Researcher: Which surface of the target does the binder cover?

Modeller: A patch made mostly of loops on a TlpA family protein disulfide reductase from Gammaproteobacteria, with exposed backbone and several hydrophobic side chains. Structures and outcomes alike come from a structure prediction model, so real binding may differ.

Researcher: The target sequence is: MVTFKNCKALCVTIAFVAAISSCDSASTGNSAVHGPQFGQQLNAQGINALGDTVSLADFAGRPVWVDYAAEWCAACTPQSATIHSLSSAYKGDVVFVTVMTSEPAGFGHPATQATAQRWAERTSLDPARVVTADFSSMTLPQHALFAPDGTEIFRHTGSLSAAEIRAALKRL

The starting minibinder, 64 residues long, is: QIPFEEFTPRQLADQKSNFEEMLELLREYLEENPDMSEEDRQYYEQRREIVIENLQRVLEVMAQ

Here is the predicted structure of the unmutated complex.
């Protein structure tokens, strides 16, 4: 149960009880795939900056590069410029999605549509491709690449250069 | 526990910058909301302590 009692203004709360393992359970033991997968586990669906629901199913048959960010993540701002440039260069070939992971003031509170709106405006990323998800991490940015069949074929913690992202895309 | 010992220098620098930003944002939030409930204050103070601990760990690894 929880973020909320701590948040106040909590008429809309979703309880999560991770037996205190919340932060650490974010690392919920790896299954056959590495960590949360975008479409299987944008668990629950994300909301993009336009207010639309987004899931991996929306991108079936196309490769998807996901970067994970937060407003508190100083390293994520320059990373988003790289993502913006590559999303333009790979238009039609690779879908780039940014997942906002938490509210800046709460650090552990879920990102909201307003979080995604501010990030899209700040970074000039396509607001349809800046989404929220129930994913929390203190180590950002993160990246994942999903093949057209939804299989995760690349994952990385930390910033990546454009050349490094292009190299990872060759795994397709 | 975050395995900072396995991070590259660039990954460590990213996290150092992130934790420093987190601390500044927490400081501003606590100052701007002096009337928050004691429960909320304890929540944000605890988050602040976690971030300080992680920053110290990153700095220790970077010094090696």

Each round mutates the parent, the best design so far. What happens with D14R and L25H in the binder's first helix?

Modeller: D14 rests on target A75 and hydrogen bonds to S159, while L25 lies against target W72 and F107. The pair is predicted to weaken binding greatly, and no reliable pose emerges. Arginine may be too long for the aspartate's site, but the polar histidine could also be responsible.

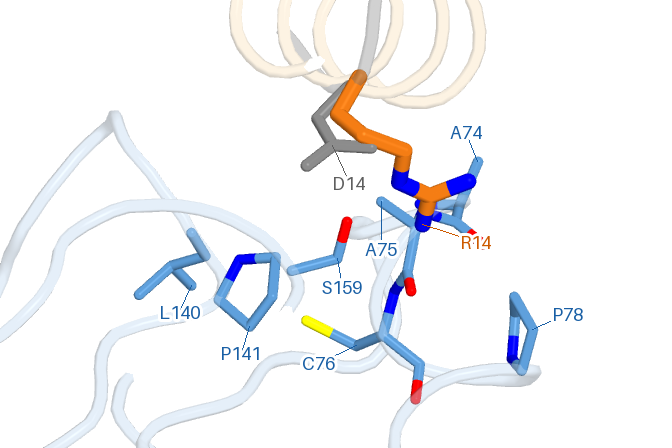
D14R overlaid on the parent's pose near target A75 and S159, with the old side chain gray, the new one orange and target residues blue. Throughout, dashed lines are the polar contacts of just the one model drawn; the discussion ignores those that don't recur across predictions.

Researcher: What about Q15M alone?

Modeller: Q15, in the first helix, touches target T139 and hydrogen bonds to the backbone of L140. The mutant ranks far lower and cannot be placed with confidence. Methionine is similar in size but has no amide, which suggests that the hydrogen bond matters.

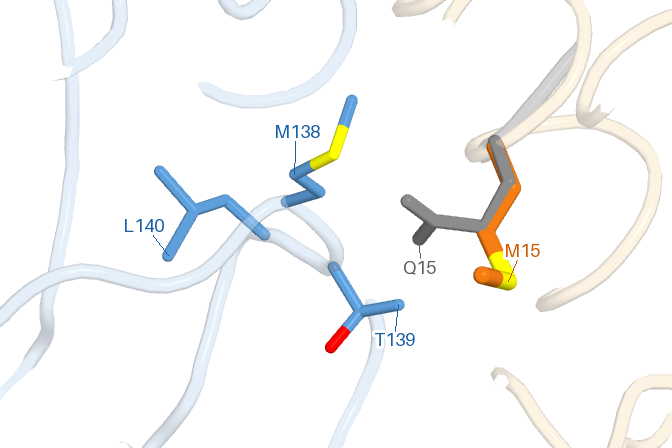
Q15M overlaid on the parent's pose, beside target M138, T139 and L140.

Researcher: And Q15R together with Y43T?

Modeller: Besides Q15's bond to target L140, this involves Y43, which leans on target H109 from the second helix. The combination is predicted to be very harmful, leaving the binder's position uncertain. Arginine may not reproduce the amide's geometry, and threonine has less reach than tyrosine, but their effects cannot be separated.

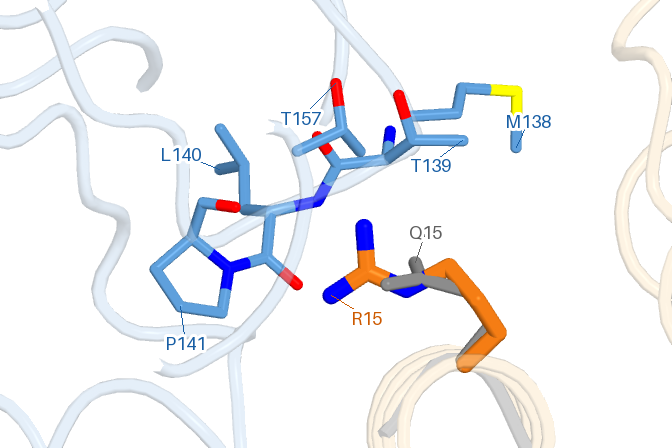
Q15R superimposed on the parent's pose, near target T139, L140 and T157.

Researcher: What does R47N do?

Modeller: R47, in the second helix, only grazes the target loop of G106, F107 and G108. The mutation is predicted to strengthen binding and is carried forward. N47 settles against target F107, as does binder V51. The shorter side chain probably lets this helix sit more snugly against the loop.

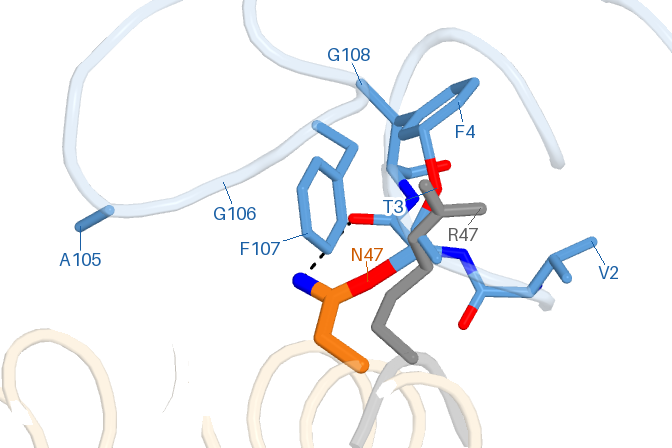
R47N beside target G106, F107 and G108.

Researcher: On that parent, how do F7L and F19L fare?

Modeller: F7, in the binder's opening loop, rests on target T139, and F19 in the first helix brushes target M138. This variant ranks far lower. Neither leucine keeps a steady contact, the pose shifts, and binder I2 and I50 lose target T139 and M138 respectively. One or both rings may support the binder's shape as well as its interface.

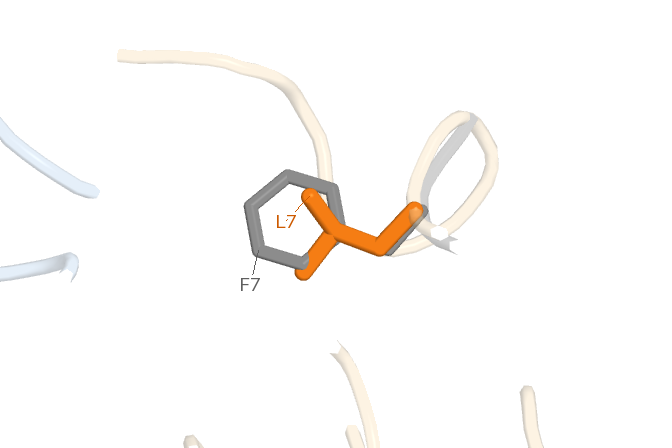
F7L with the parent overlaid on the new pose and no target residue near enough to draw.

Researcher: Suppose the mutations are F19K and L25F.

Modeller: In this parent F19 skims target M138, and L25 sits on target W72. Binding is predicted to weaken sharply, with no dependable pose. A charge in place of a hydrophobic ring could be costly, as could extra bulk beside W72.

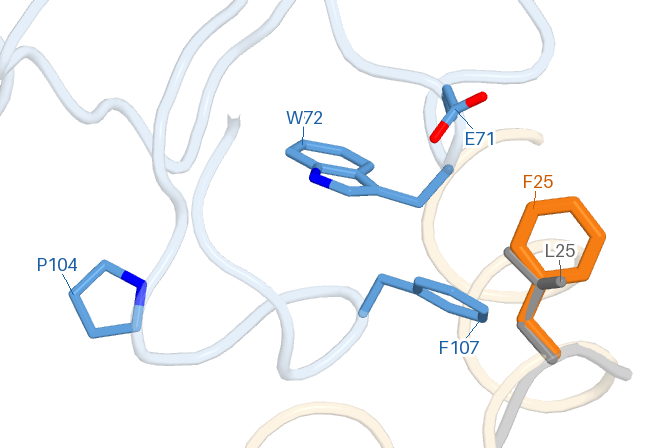
L25F among target E71, W72, P104 and F107.

Researcher: How about R10A with Q11M?

Modeller: Both sit early in the first helix, where R10 forms a salt bridge with target E164 and Q11 hydrogen bonds to the backbone of target T157. The pair is predicted to be very harmful. A10 makes no lasting contact, and M11 merely lies against T157. Packing seems a poor substitute for the polar links, though either loss could dominate.

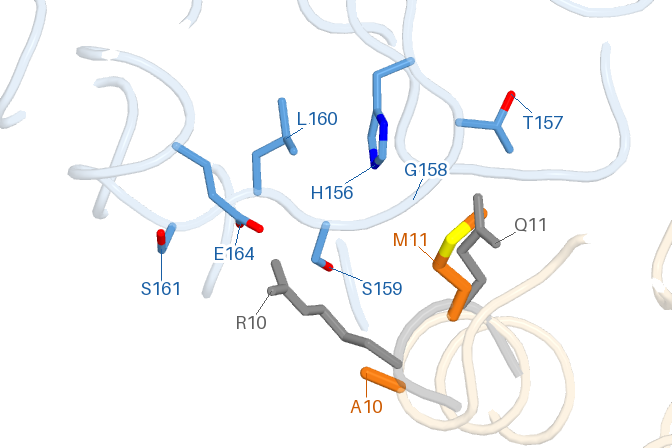
R10A and Q11M near target T157, S159 and E164.

Researcher: What comes of E21Y and Y29E?

Modeller: Further along that helix, E21 touches target W72 and Y29 touches target A105. The variant ranks higher and becomes the parent. Y21 covers both W72 and A74 of the target, E29 has no steady contact, and binder Y43 picks up target G108. An aromatic ring plausibly suits the tryptophan better than a carboxylate does, but neither mutation is tested alone.

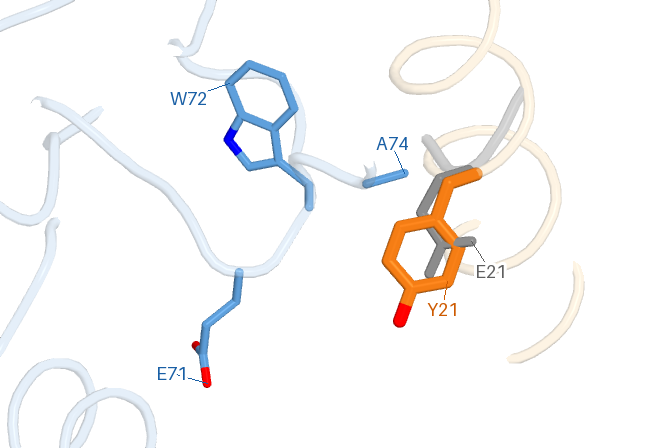
E21Y next to target E71, W72 and A74.

Researcher: And N18H with L25M?

Modeller: N18 nestles against target W72 and C73 and hydrogen bonds to the backbone of A74, A75 and L140. Binder L25 also touches W72. These mutations are predicted to weaken binding greatly. M25 stays on W72, but H18 bonds to the backbone of target M138 instead, and the pose shifts. Despite new contacts with target H156 and T157, binder D14 loses A75 and S159. The ring probably cannot fit the asparagine's site, although M25 may contribute.

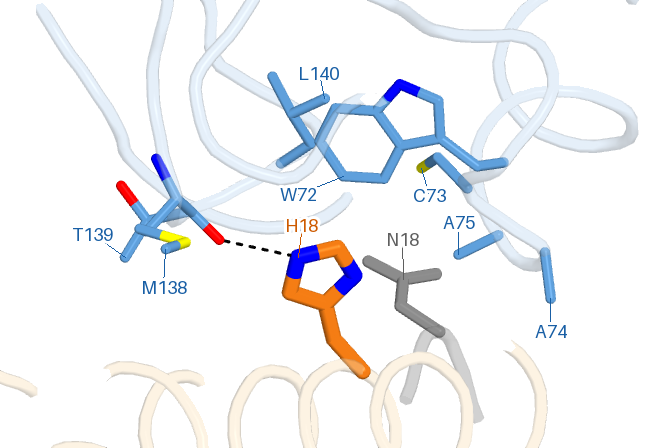
N18H among target W72, C73, A74, A75, M138 and L140.

Researcher: What is the prediction for Y44Q?

Modeller: Y44, in the second helix, makes only glancing contact with target H109. The mutant ranks lower. Q44 grazes target G106, and in the shifted pose binder N47 bonds to the backbone of target A105 while binder Y43 loses target G108. Y44 may help to position its neighbour.

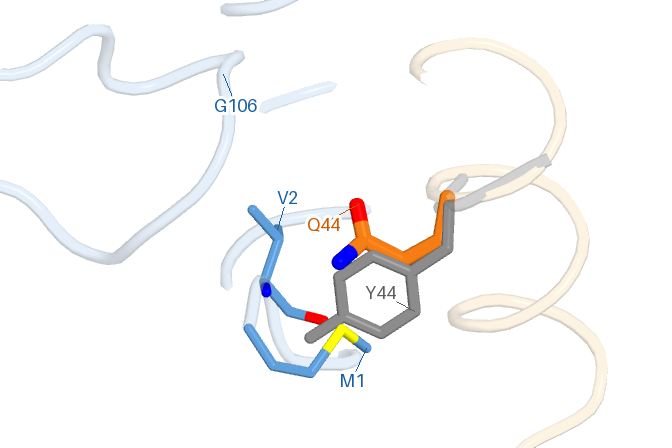
Y44Q near target M1, V2 and G106, with the parent overlaid on the new pose.

Researcher: What about I2K and V51I?

Modeller: I2, in the opening loop, lies on target T139, while V51 in the second helix has no steady contact in this parent. Together they are predicted to be very harmful. I51 reaches target F107, but K2 lets go of T139, the pose moves, and binder Y43 and I50 lose their packing against target G108 and M138. Either the lost hydrophobic contact or the added bulk could be the cause.

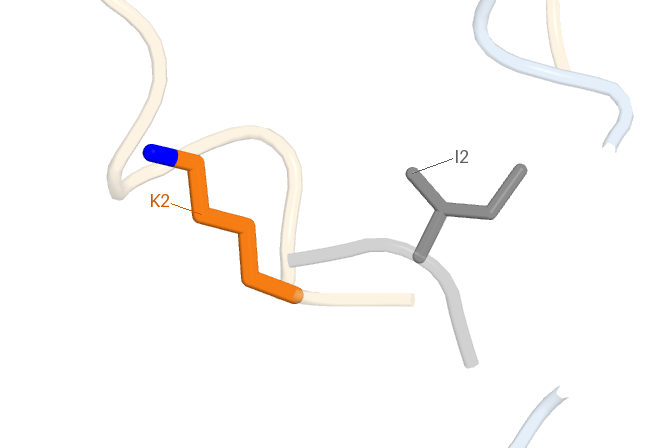
I2K with the parent superimposed on the new pose and no target residue within drawing range.

Researcher: Does Q46R change anything?

Modeller: Q46, also in the second helix, has no consistent contact with the target. The mutation is predicted to be harmless, ranking about level, and the parent stays. R46 finds no partner either, which may explain the tolerance, even though the pose shifts and binder Y43 stops packing against target G108.

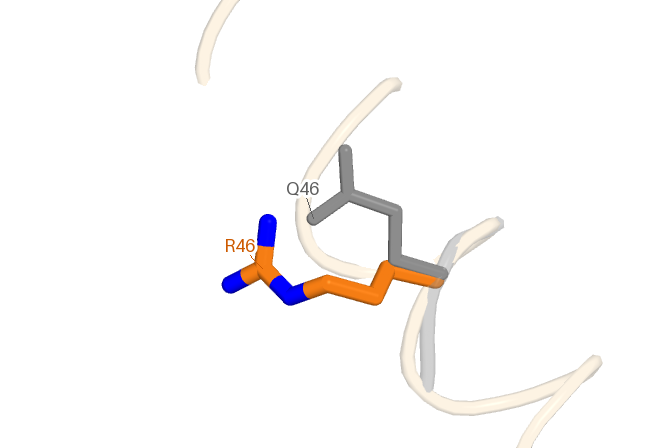
Q46R with the parent overlaid on the new pose and no target residue close enough to show.

Researcher: How do Y43S and N47S do?

Modeller: Y43 now hydrogen bonds to target E103 and the backbone of G108, and N47 skims the target loop around F107. The variant ranks lower. In a shifted pose both serines meet target V12, and binder I50 trades target M138 for F16. The small side chains may be unable to hold the second helix at its loop.

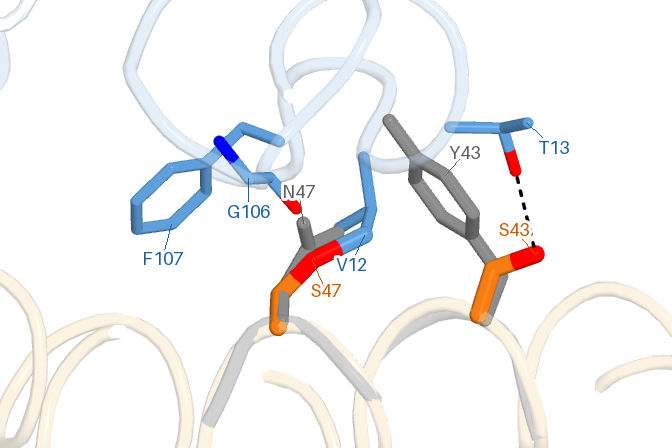
Y43S and N47S near target V12, T13, G106 and F107, with the parent overlaid on the new pose.

Researcher: And F7K with N18L?

Modeller: F7 rests on target T139, and N18 bonds to the target backbone at A74, A75 and L140. A large loss of binding is predicted, without a trustworthy pose. Leucine is about asparagine's size but its side chain cannot hydrogen bond. That fits a need for the amide, though losing F7's ring may matter too.

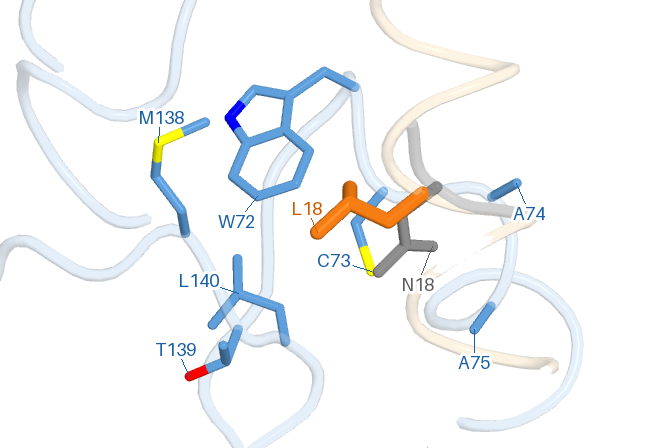
N18L overlaid on the parent's pose, among target W72, A74, A75 and L140.

Researcher: What happens with R10K and Q15S?

Modeller: R10 pairs with target E164, and Q15 engages target T139 and L140. This design ranks far lower. K10 keeps the salt bridge and adds a bond to the backbone of target S159, whereas S15 loses touch with the target and binder M22 slips off target F107. Suspicion falls on the short serine, in line with Q15M, but the lysine is not cleared.

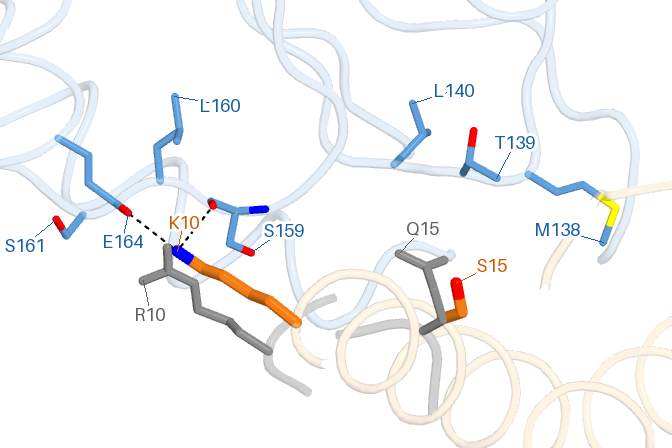
R10K and Q15S with target T139, L140, S159 and E164.

Researcher: What about Q1G and M22L?

Modeller: Q1, at the binder's tip, has no stable contact, and M22 in the first helix lies against target W72 and F107. The pair is predicted to be helpful, and both mutations enter the parent. G1 remains free, while L22 keeps those partners and adds target A105. Branched leucine probably fills this hydrophobic patch better, though this round does not isolate it.

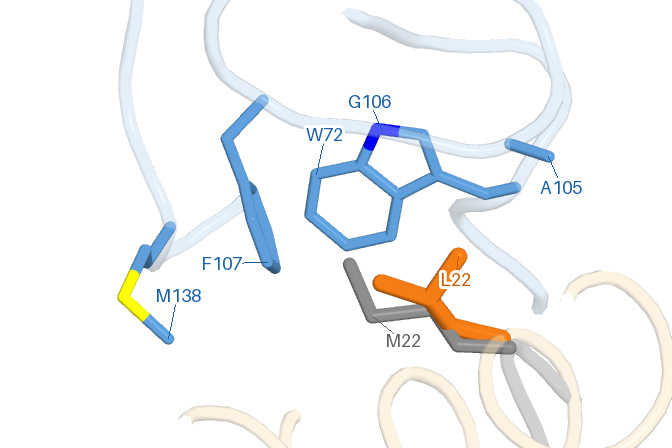
M22L among target W72, A105, F107 and M138.

Researcher: And L22G at the same position?

Modeller: L22 spans target W72, A105 and F107. Glycine is predicted to weaken binding. It hardly reaches W72, and a new contact between binder Y44 and target H109 does not compensate. Lost packing is the likely reason, perhaps along with glycine's tendency to loosen helices.

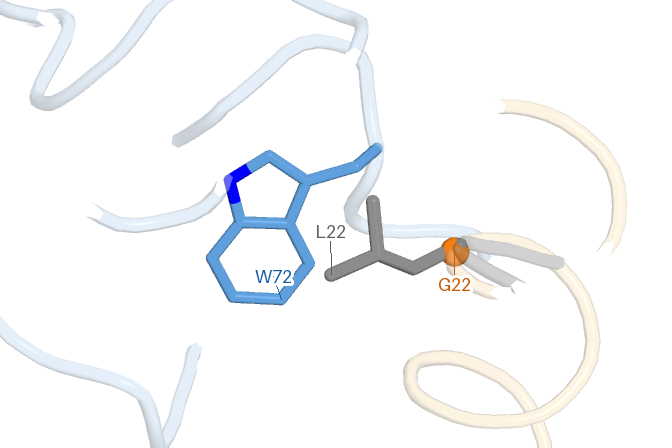
L22G beside target W72, with the parent overlaid on the new pose.

Researcher: How does D14S fare with Y43N?

Modeller: D14 holds target A75 and S159, while Y43 bonds to target E103 and the backbone of G108 and H109. The variant ranks far lower, and its placement is uncertain. Both replacements are shorter and may fall short of their partners, so either could be to blame.

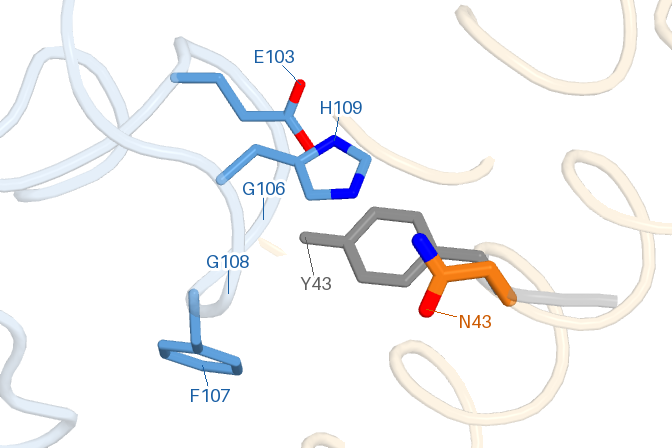
Y43N superimposed on the parent's pose, near target E103, G108 and H109.

Researcher: What do L22M and L25M give?

Modeller: Both leucines touch target W72, with L22 also on A105 and F107. The pair is predicted to be harmful. M22 keeps W72 and F107 but loses A105, while M25 keeps W72 and adds target P104. This agrees with leucine fitting better at binder position 22, although the flexible M25 may carry its own cost.

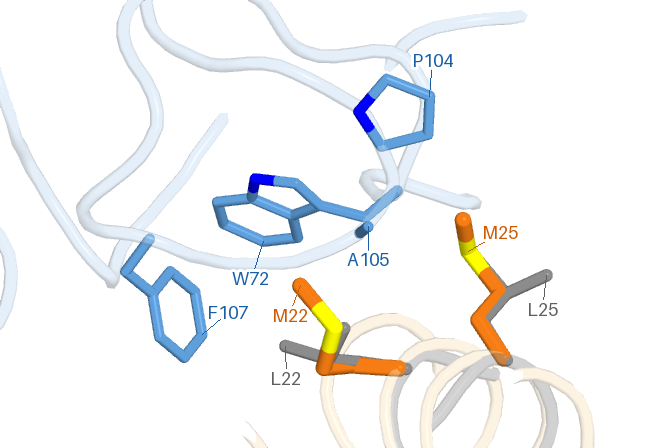
L22M and L25M near target W72, P104, A105 and F107, with the parent overlaid on the new pose.

Researcher: Which design is best overall?

Modeller: The one carrying Q1G, E21Y, M22L, Y29E and R47N. It ranks far higher than the start, and its interface is predicted with confidence. Its sequence is: GIPFEEFTPRQLADQKSNFEYLLELLREELEENPDMSEEDRQYYEQNREIVIENLQRVLEVMAQ

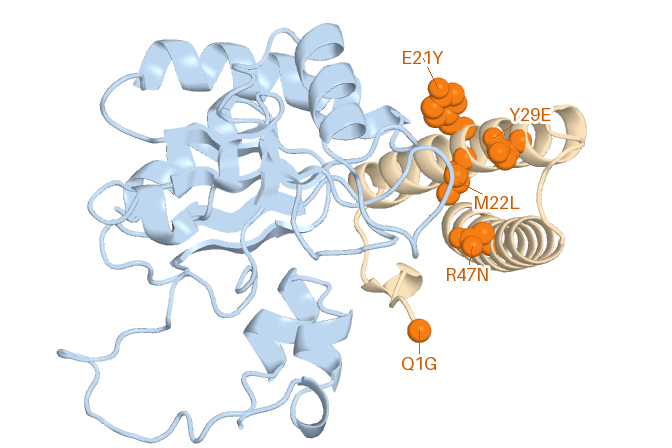
The whole final complex, with the target pale blue, the binder pale orange and the side chains that differ from the start as orange spheres.

Researcher: So what does this target want from a binder?

Modeller: The predictions favor a first helix with closely fitted polar side chains. Binder R10 offers a positive charge to target E164, D14 a short acid to target S159, and Q11, Q15 and N18 offer amides to the target backbone at T157, L140, A74 and A75. Further along, they favor an aromatic at binder position 21 and leucines at 22 and 25, gathered around target W72.

On the second helix, they favor tyrosine at 43 and asparagine at 47, hydrogen bonding to the target loop from E103 to H109, with Y44 alongside. The binder's hydrophobic I2, F7, F19, I50 and V51 cover target T139, M138 and F107.

The predictions argue against replacing the amides that bond to backbone, shrinking binder L22 or Y43, and putting lysine at the hydrophobic contacts. The evidence is most direct for binder positions 15, 22, 44 and 47, each mutated alone, while the other preferences are inferred from paired mutations and modelled contacts.